# Designing a minibinder for a ThiS family protein

The target is a ThiS family protein from unclassified Actinomycetota.

Target sequence: MPTSYVRLPAGMAAPGGGREVACHGATVGEVIDEAITVEPRMRARIFREDGRRFAGIFLNGRNINALDGMDTAVSDGDRLSVVPPLSGG

Starting binder: DVEESEELLEILYLLLAIMLKLYASGASPSVIKTIFRIFMETWKKLLKLFGAPAEELDPEDFNFENEDTYEDIENAIQDIDEVEEDQERQQ

Computed backbone of the complex, before any changes:
């Protein structure tokens, strides 16, 4: 099972001050699910109540929308960034 | 196009600094919104470089009398700046 690193959105600090969470999973979706288990506040930053994703997710700097979305395969040492939209309200 | 994204990021940080100085000087929200409209155009260009669809932003959805707004803007720039750094490592 690959180990990858999910970077929390800026302004959301993990306990201990780090912004990365080590996660295990074969796909972006599995990795994001584990990251939410570790930091539950992340769910509302990624998904609307109906389950649709509204945050950008980048795998090693590439938007997963240009890949296979949540089904995109991950490798050991991959970095994921969660980028919520800029919103006033 | 690493140089273009770096230039756009520098412009975004500069526009944020201008908005913060206006805020600290007591400028009206309408003046700050004028700068924010320039920010929005630069932001759209940057998202396009990253293959993200341009998000429709509305200055009326933001409260420029609340300093939390400027922190949210800075956090958004930081998130993209870090994605840009990851792109550089892949090249």
């Amino acid at each position: 099972m690959p180990t990858s690193y999910v970077r929390l959105p800026a302004g959301m600090a993990a306990p201990g001050g780090g912004r990365e969470v080590a996660c295990h999973g074969a796909t972006v979706g599995e990795v994001i699910d584990e990251a939410i288990t570790v930091e539950p506040r992340m769910r509302a930053r990624i998904f609307r109540e109906d389950g649709r994703r509204f945050a950008g997710i980048f795998l090693n700097g590439r938007n997963i929308n240009a890949l296979d979305g949540m089904d995109t395969a991950v490798s050991d040492g991959d970095r994921l960034s969660v980028v919520p939209p800029l919103s006033g309200g | 196009d690493v140089e273009e994204s770096e230039e756009l990021l520098e412009i975004l940080y500069l526009l944020l600094a201008i908005m913060l100085k206006l805020y600290a000087s007591g400028a009206s929200p309408s003046v700050i919104k004028t700068i924010f409209r320039i920010f929005m155009e630069t932001w759209k260009k940057l998202l396009k470089l990253f293959g993200a669809p341009a998000e429709e932003l509305d200055p009326e959805d933001f409260n420029f009398e609340n300093e939390d707004t400027y922190e949210d803007i800075e956090n958004a720039i930081q998130d993209i700046d870090e994605v840009e750094e990851d792109q550089e490592r892949q090249q």

Nothing here is measured in a laboratory: every structure and outcome is a computer model's prediction.

## 1. A54P+D61G

What happens when the binder's loop receives a proline and a glycine? The design is predicted to bind better and becomes the incumbent.

Position 54 makes no lasting contact before or after, and Gly61 gives up only Asp61's grazing touch on target Gly88 and Gly89. Nearby, binder Glu55 gains a hydrogen bond to the backbone of target Leu86, and binder Leu57 replaces Phe62 against target Ser87, with Phe62 also leaving Gly88. Binder Glu82 adds a backbone hydrogen bond with target Arg7. Proline restricts a backbone and glycine frees it, so the pair may help by reshaping the loop.

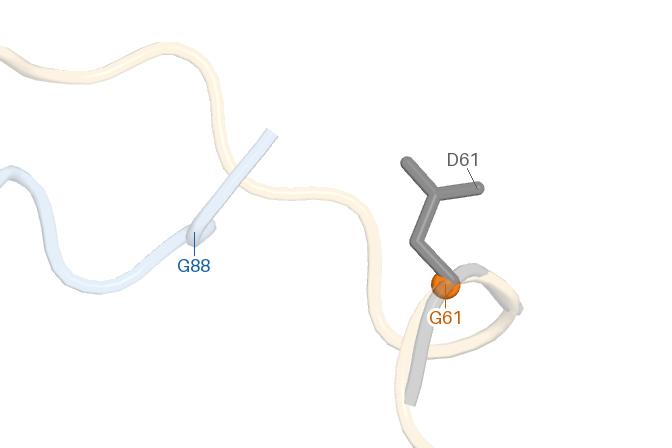
D61G near target Gly88, with the old side chain gray, the new one orange and target residues blue. Only one of the repeated predictions is pictured each time, with dashes for its possible hydrogen bonds; some don't hold up in repeat predictions, and the text doesn't count them.

## 2. E41K+E55Q

How does the binder fare with a charge reversed in helix 2 and another removed from the loop? The modelled interaction gets weaker, and the incumbent stays.

Position 41 remains off the interface. Gln55 keeps the glutamate's contact with target Pro85 and its hydrogen bond to Leu86, but no longer packs against that leucine. Binder Leu57 leaves target Ser87, while Phe62 returns to Ser87 and Gly88. These modest shifts do not clearly explain the loss.

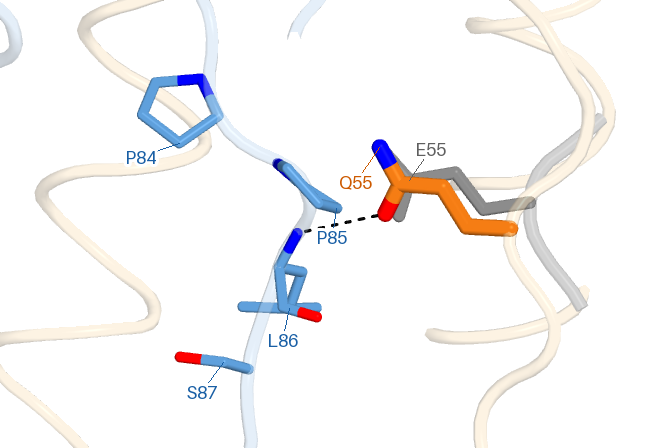
E55Q beside target Pro84, Pro85, Leu86 and Ser87.

## 3. A52L+Q90N

What about a larger side chain in the loop and a shorter one at the end of helix 3? This pair is computed to be strongly favorable, and the design becomes the incumbent.

Binder Ala52 only brushed target Phe58 and Asn63, whereas Leu52 rests against Phe58, a natural hydrophobic partner. Binder Gln90 lay against target Asn60, and Asn90 hydrogen-bonds to its backbone. Further hydrogen bonds join binder Phe50 to target Asn63 and binder Glu55 to target Ser87, both involving backbone. Better packing and polar pairing may each contribute, but their shares cannot be separated.

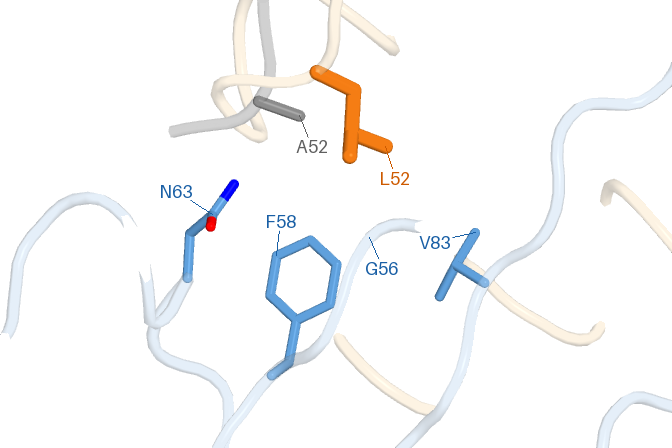
A52L among target Gly56, Phe58, Asn63 and Val83.

## 4. L57V+A76P

What follows from a valine in the loop and a proline in helix 3? The design is far less likely to bind, by the model, and is dropped.

No reliable bound arrangement emerges. In the incumbent, binder Leu57 and Ala76 both touch target Leu86, and Leu57 also reaches Ser87. Valine has less reach, and proline lacks the backbone NH that a helix uses for hydrogen bonding. Either could disturb the seat for Leu86.

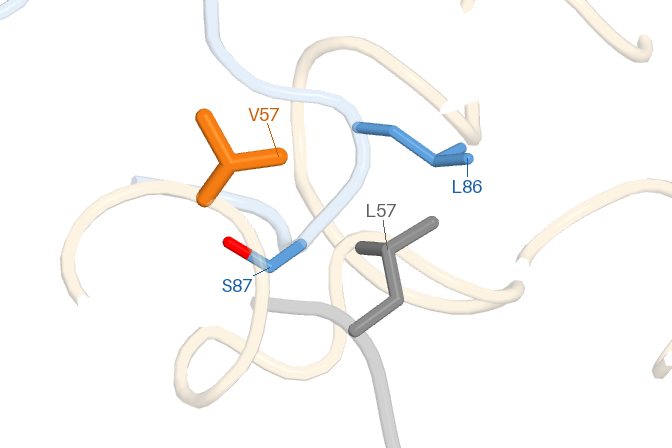
L57V laid onto the earlier design's pose, beside target Leu86 and Ser87.

## 5. E65N+N75D

Does it matter if the loop loses a negative charge and helix 3 gains one? Predicted binding is about the same, so the incumbent remains.

Binder position 65 has no stable contact in either form. Asp75, similar in shape to asparagine, still meets target Ala10, now joined by binder Gln78. The hydrogen bonds from binder Glu82 to target Arg7 and binder Asn90 to target Asn60 disappear without evident cost.

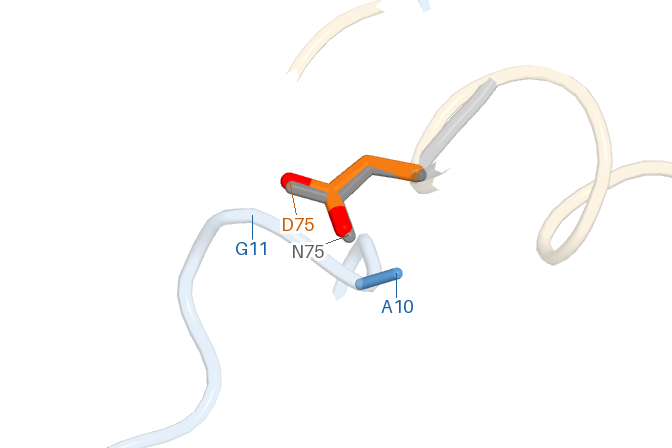
N75D beside target Ala10 and Gly11.

## 6. S30E+N75D

What if that aspartate comes with a glutamate in helix 2? The pair is computed to be neutral and is not kept.

Neither Ser30 nor Glu30 of the binder engages the target. Asp75 extends the asparagine's contact from target Ala10 to Gly11, and binder Gln78 again touches Ala10. These small residues offer no opposite charge, which may be why the acid earns nothing.

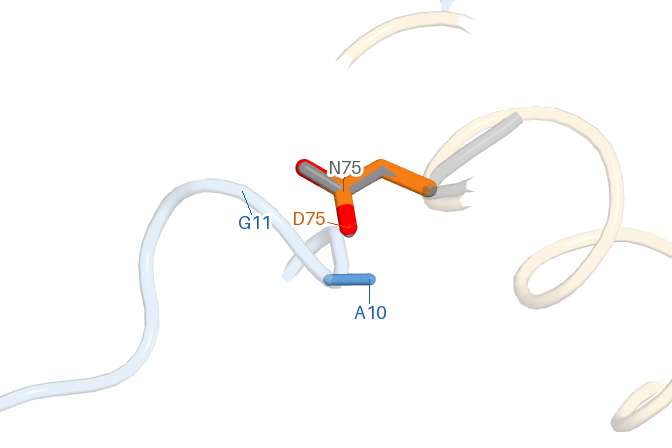
N75D next to target Ala10 and Gly11.

## 7. P29V+N75D

And if its companion replaces a proline in helix 2 with valine? The modelled interaction is essentially unchanged, and the incumbent holds.

Binder position 29 stays clear of the target with either side chain. Asp75 keeps the contact with target Ala10, and binder Gln78 adds its own. Position 75 appears to accept an amide or an acid equally.

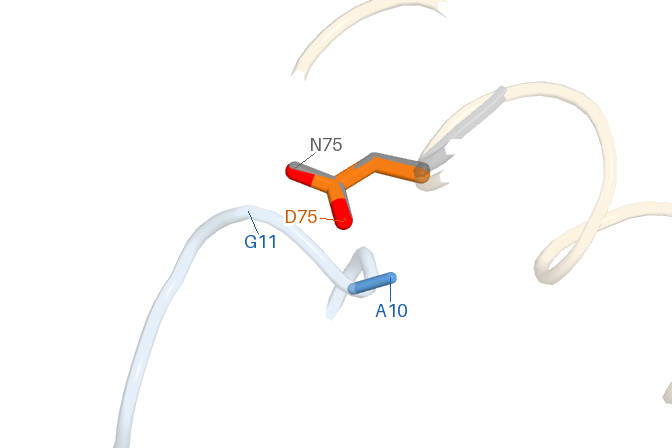
N75D with target Ala10 and Gly11.

## 8. L52F+N75V

How do an aromatic ring in the loop and a valine in helix 3 perform? The design is predicted to bind much worse and is set aside.

Where binder Leu52 touched target Phe58, Phe52 also reaches Gly56 and Val83. Val75 adds target Gly11 to Ala10, and binder Phe62 picks up target Gly88. However, binder Glu55 loses its packing with target Pro85 and Leu86 and its hydrogen bond to Leu86. The ring may push the loop out of place, although valine, a poor helix former, could share the blame. New contacts can come at the expense of existing ones.

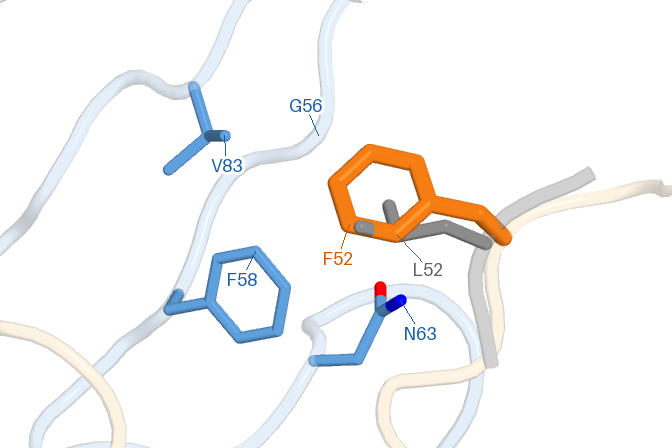
L52F among target Gly56, Phe58, Asn63 and Val83.

## 9. E55Q+N75D

What comes of moving a negative charge from loop position 55 to helix position 75? By the model, binding is about as likely as before, and neither substitution is retained.

Gln55 preserves the contact with target Pro85 and the hydrogen bond to Leu86, while losing the glutamate's Leu86 packing and Ser87 hydrogen bond. Binder Phe62 gains target Ser87 and Gly88, perhaps compensating. Asp75 touches target Gly11 as well as Ala10, which binder Gln78 also meets.

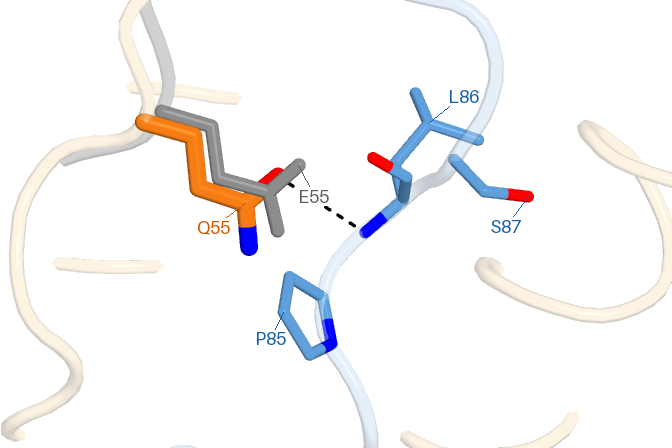
E55Q beside target Pro85, Leu86 and Ser87.

## 10. E55Q+E85Q

Suppose glutamates in both the loop and helix 3 become glutamines? The computed effect is negligible, leaving the incumbent in place.

Binder position 85 has no persistent partner either way. Gln55 loses the same contacts as in design 9, Phe62 and Gln78 make the same gains, and binder Leu57 slips off target Leu86. A backbone hydrogen bond needs no charged partner, which may explain why glutamine can serve here.

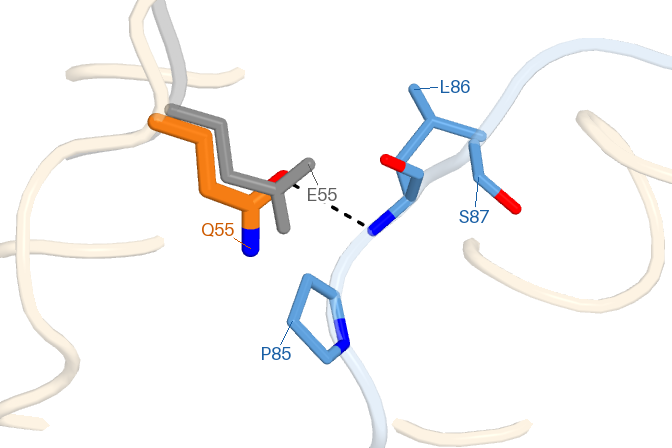
E55Q alongside target Pro85, Leu86 and Ser87.

## 11. E55Y+D79L

What happens when tyrosine and leucine replace acids in the loop and helix 3? The pair is computed to be strongly unfavorable and is discarded.

The model finds no dependable placement for this binder. In the incumbent, Asp79 forms a salt bridge with target Arg19, hydrogen-bonds to the Ala10 backbone, and touches Pro9 and Val83. Leucine's side chain can make neither polar interaction. Tyrosine may also be too bulky where binder Glu55 meets target Pro85, Leu86 and Ser87, so either substitution could be responsible.

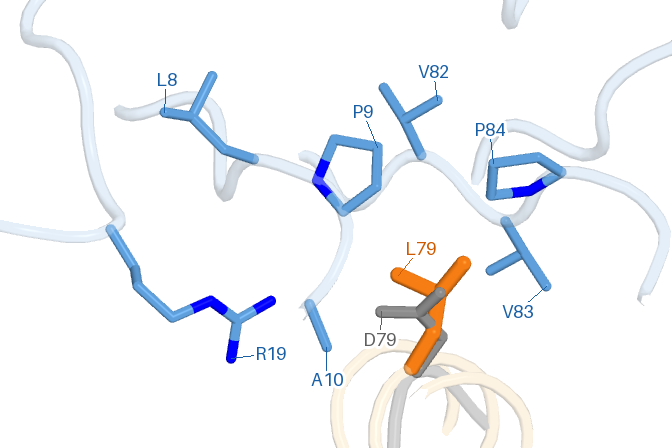
D79L laid onto the earlier design's pose, among target Leu8, Pro9, Ala10, Arg19, Val82, Val83 and Pro84.

## 12. L20R+E41K

Do positive charges in helices 1 and 2 make a difference? The modelled interaction stays about level, and the design is not adopted.

Neither binder position holds a target contact before or after, and the only addition is binder Gln78 against target Ala10. E41K is tolerated here, as E55Q is in designs 9 and 10, so their joint loss in design 2 may depend on the combination or on that earlier incumbent.

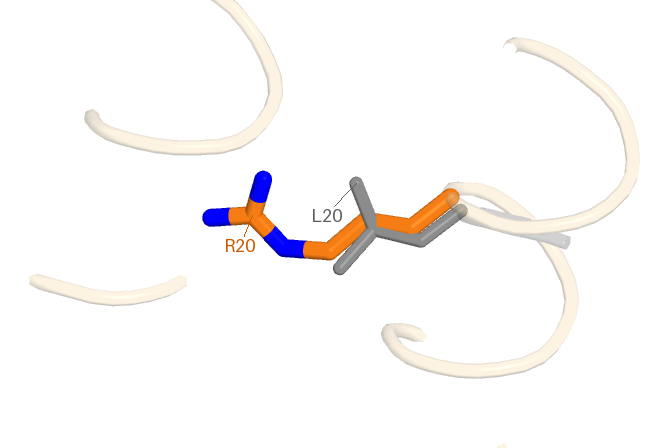
L20R, with no target residue close enough to be drawn.

## 13. D79P+E82D

What is the effect of a proline and a shortened acid in helix 3? The design is predicted to bind worse, so the incumbent stands.

Pro79 retains only target Val83, losing the aspartate's contacts with Pro9, Ala10 and Arg19. Asp82 still touches target Arg7, but lacks the glutamate's backbone hydrogen bond there and its salt bridge to Arg19. Losing both bridges to Arg19 is a plausible cause, and proline may also strain the helix.

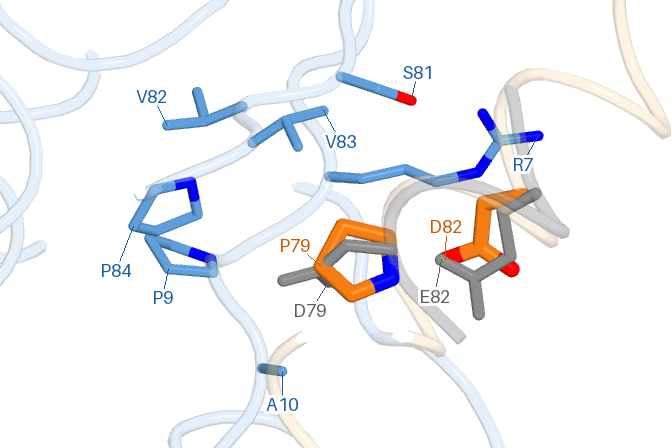
D79P and E82D near target Arg7, Pro9, Ala10, Ser81, Val82, Val83 and Pro84.

## 14. F62P+D86Q

How about a proline in the loop with a neutral amide in helix 3? Binding becomes far less likely, by the model, and the pair is rejected.

No trustworthy complex is predicted. In the incumbent, binder Phe62 lies against target Leu86, and binder Asp86 forms a salt bridge with target Arg7. Proline removes the aromatic surface and constrains the loop, while glutamine removes the charge. Either loss could account for the outcome.

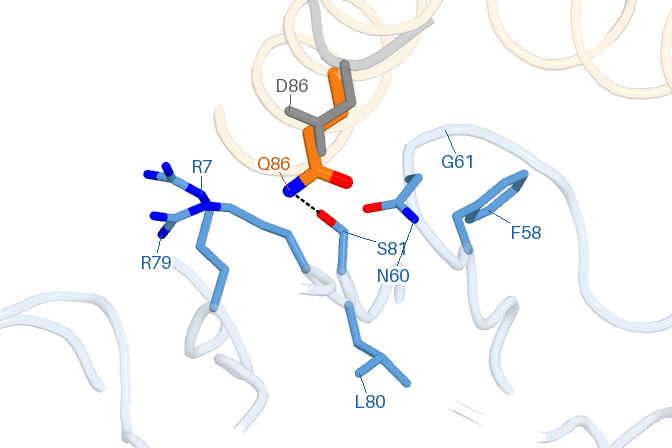
D86Q laid onto the earlier design's pose, near target Arg7, Phe58, Asn60, Gly61, Arg79, Leu80 and Ser81.

## 15. L57Y+D86H

What do rings at loop position 57 and helix position 86 bring? The modelled interaction gets much weaker, and the incumbent is kept.

Tyr57 packs against target Leu86 and hydrogen-bonds to its backbone, but gives up the leucine's contact with Ser87. Binder Glu55 loses its Leu86 packing and its hydrogen bonds to both residues, while binder Phe62 gains target Ser87 and Gly88. His86 trades the salt bridge with target Arg7 for contact with Arg79. Loop crowding and the missing charge are both plausible causes.

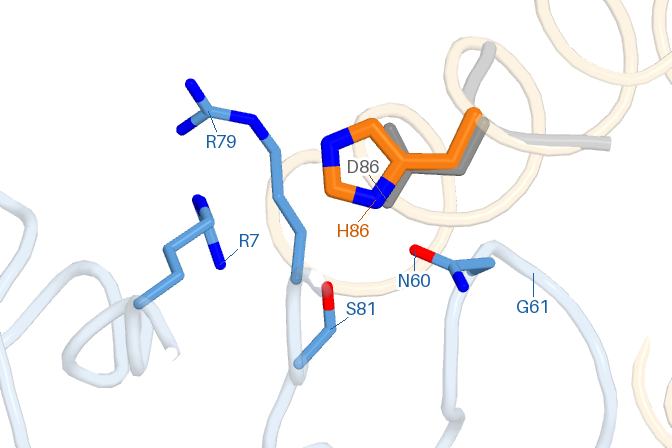
D86H near target Arg7, Asn60, Gly61, Arg79 and Ser81.

## 16. W43N+E55Q

What if asparagine replaces a tryptophan in helix 2, alongside the loop glutamine? The design is predicted to bind far worse and is not carried forward.

Binder Trp43 rests against target Leu86, whereas the small, polar Asn43 has no lasting contact. Gln55 keeps the glutamate's contacts except the hydrogen bond to target Ser87, and binder Phe62 gains Ser87 and Gly88. Since E55Q is tolerated in designs 9 and 10, the lost tryptophan is the likelier cause, though it is never tested alone.

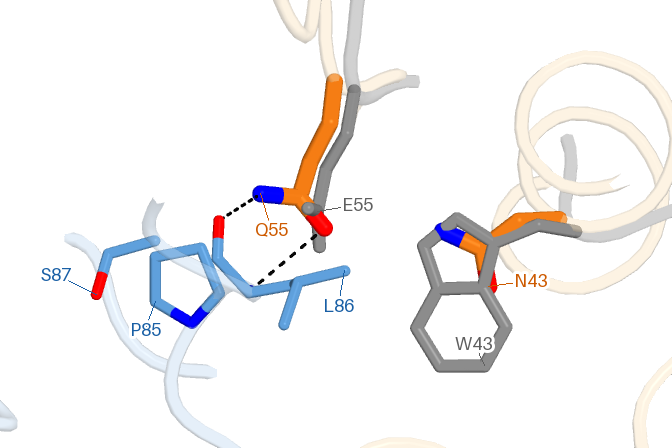
E55Q and W43N beside target Pro85, Leu86 and Ser87.

## What the target wants from a binder

Design 3 is the best overall. It carries A54P+D61G and A52L+Q90N and is predicted to bind far better than the starting binder.

Final binder: DVEESEELLEILYLLLAIMLKLYASGASPSVIKTIFRIFMETWKKLLKLFGLPPEELDPEGFNFENEDTYEDIENAIQDIDEVEEDQERNQ

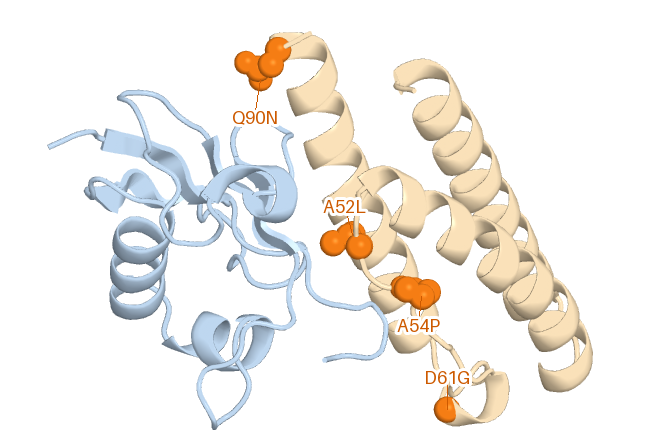
The whole final complex, with the target pale blue, the binder pale orange and side chains that differ from the start as orange spheres.

Substitutions always come in pairs, so preferences at single positions are inferences. The predictions favor a hydrophobic seat for target Leu86, built from binder Trp43, Leu57, Phe62 and Ala76. Beside it, binder position 55 suits glutamate, or in some settings glutamine, hydrogen-bonding to the target's backbone, in a loop containing Pro54 and Gly61. Target Phe58 is covered by binder Phe50, Val83 and a medium-sized hydrophobic residue, Leu52.

Along helix 3, the predictions favor acids facing the target's arginines: Asp79 and Glu82 for Arg19, and Asp86 for Arg7. The binder's amides Gln87 and Asn90 hydrogen-bond to the backbone of target Gly61 and Asn60. Binder position 75 accepts asparagine or aspartate, and the substitutions tried at 20, 29, 30, 65 and 85 bring little predicted change.

The model disfavors designs that put aromatic rings at binder positions 52, 55 or 57, place proline at 62, 76 or 79, shrink the side chains around target Leu86, or remove the salt bridges to target Arg7 and Arg19.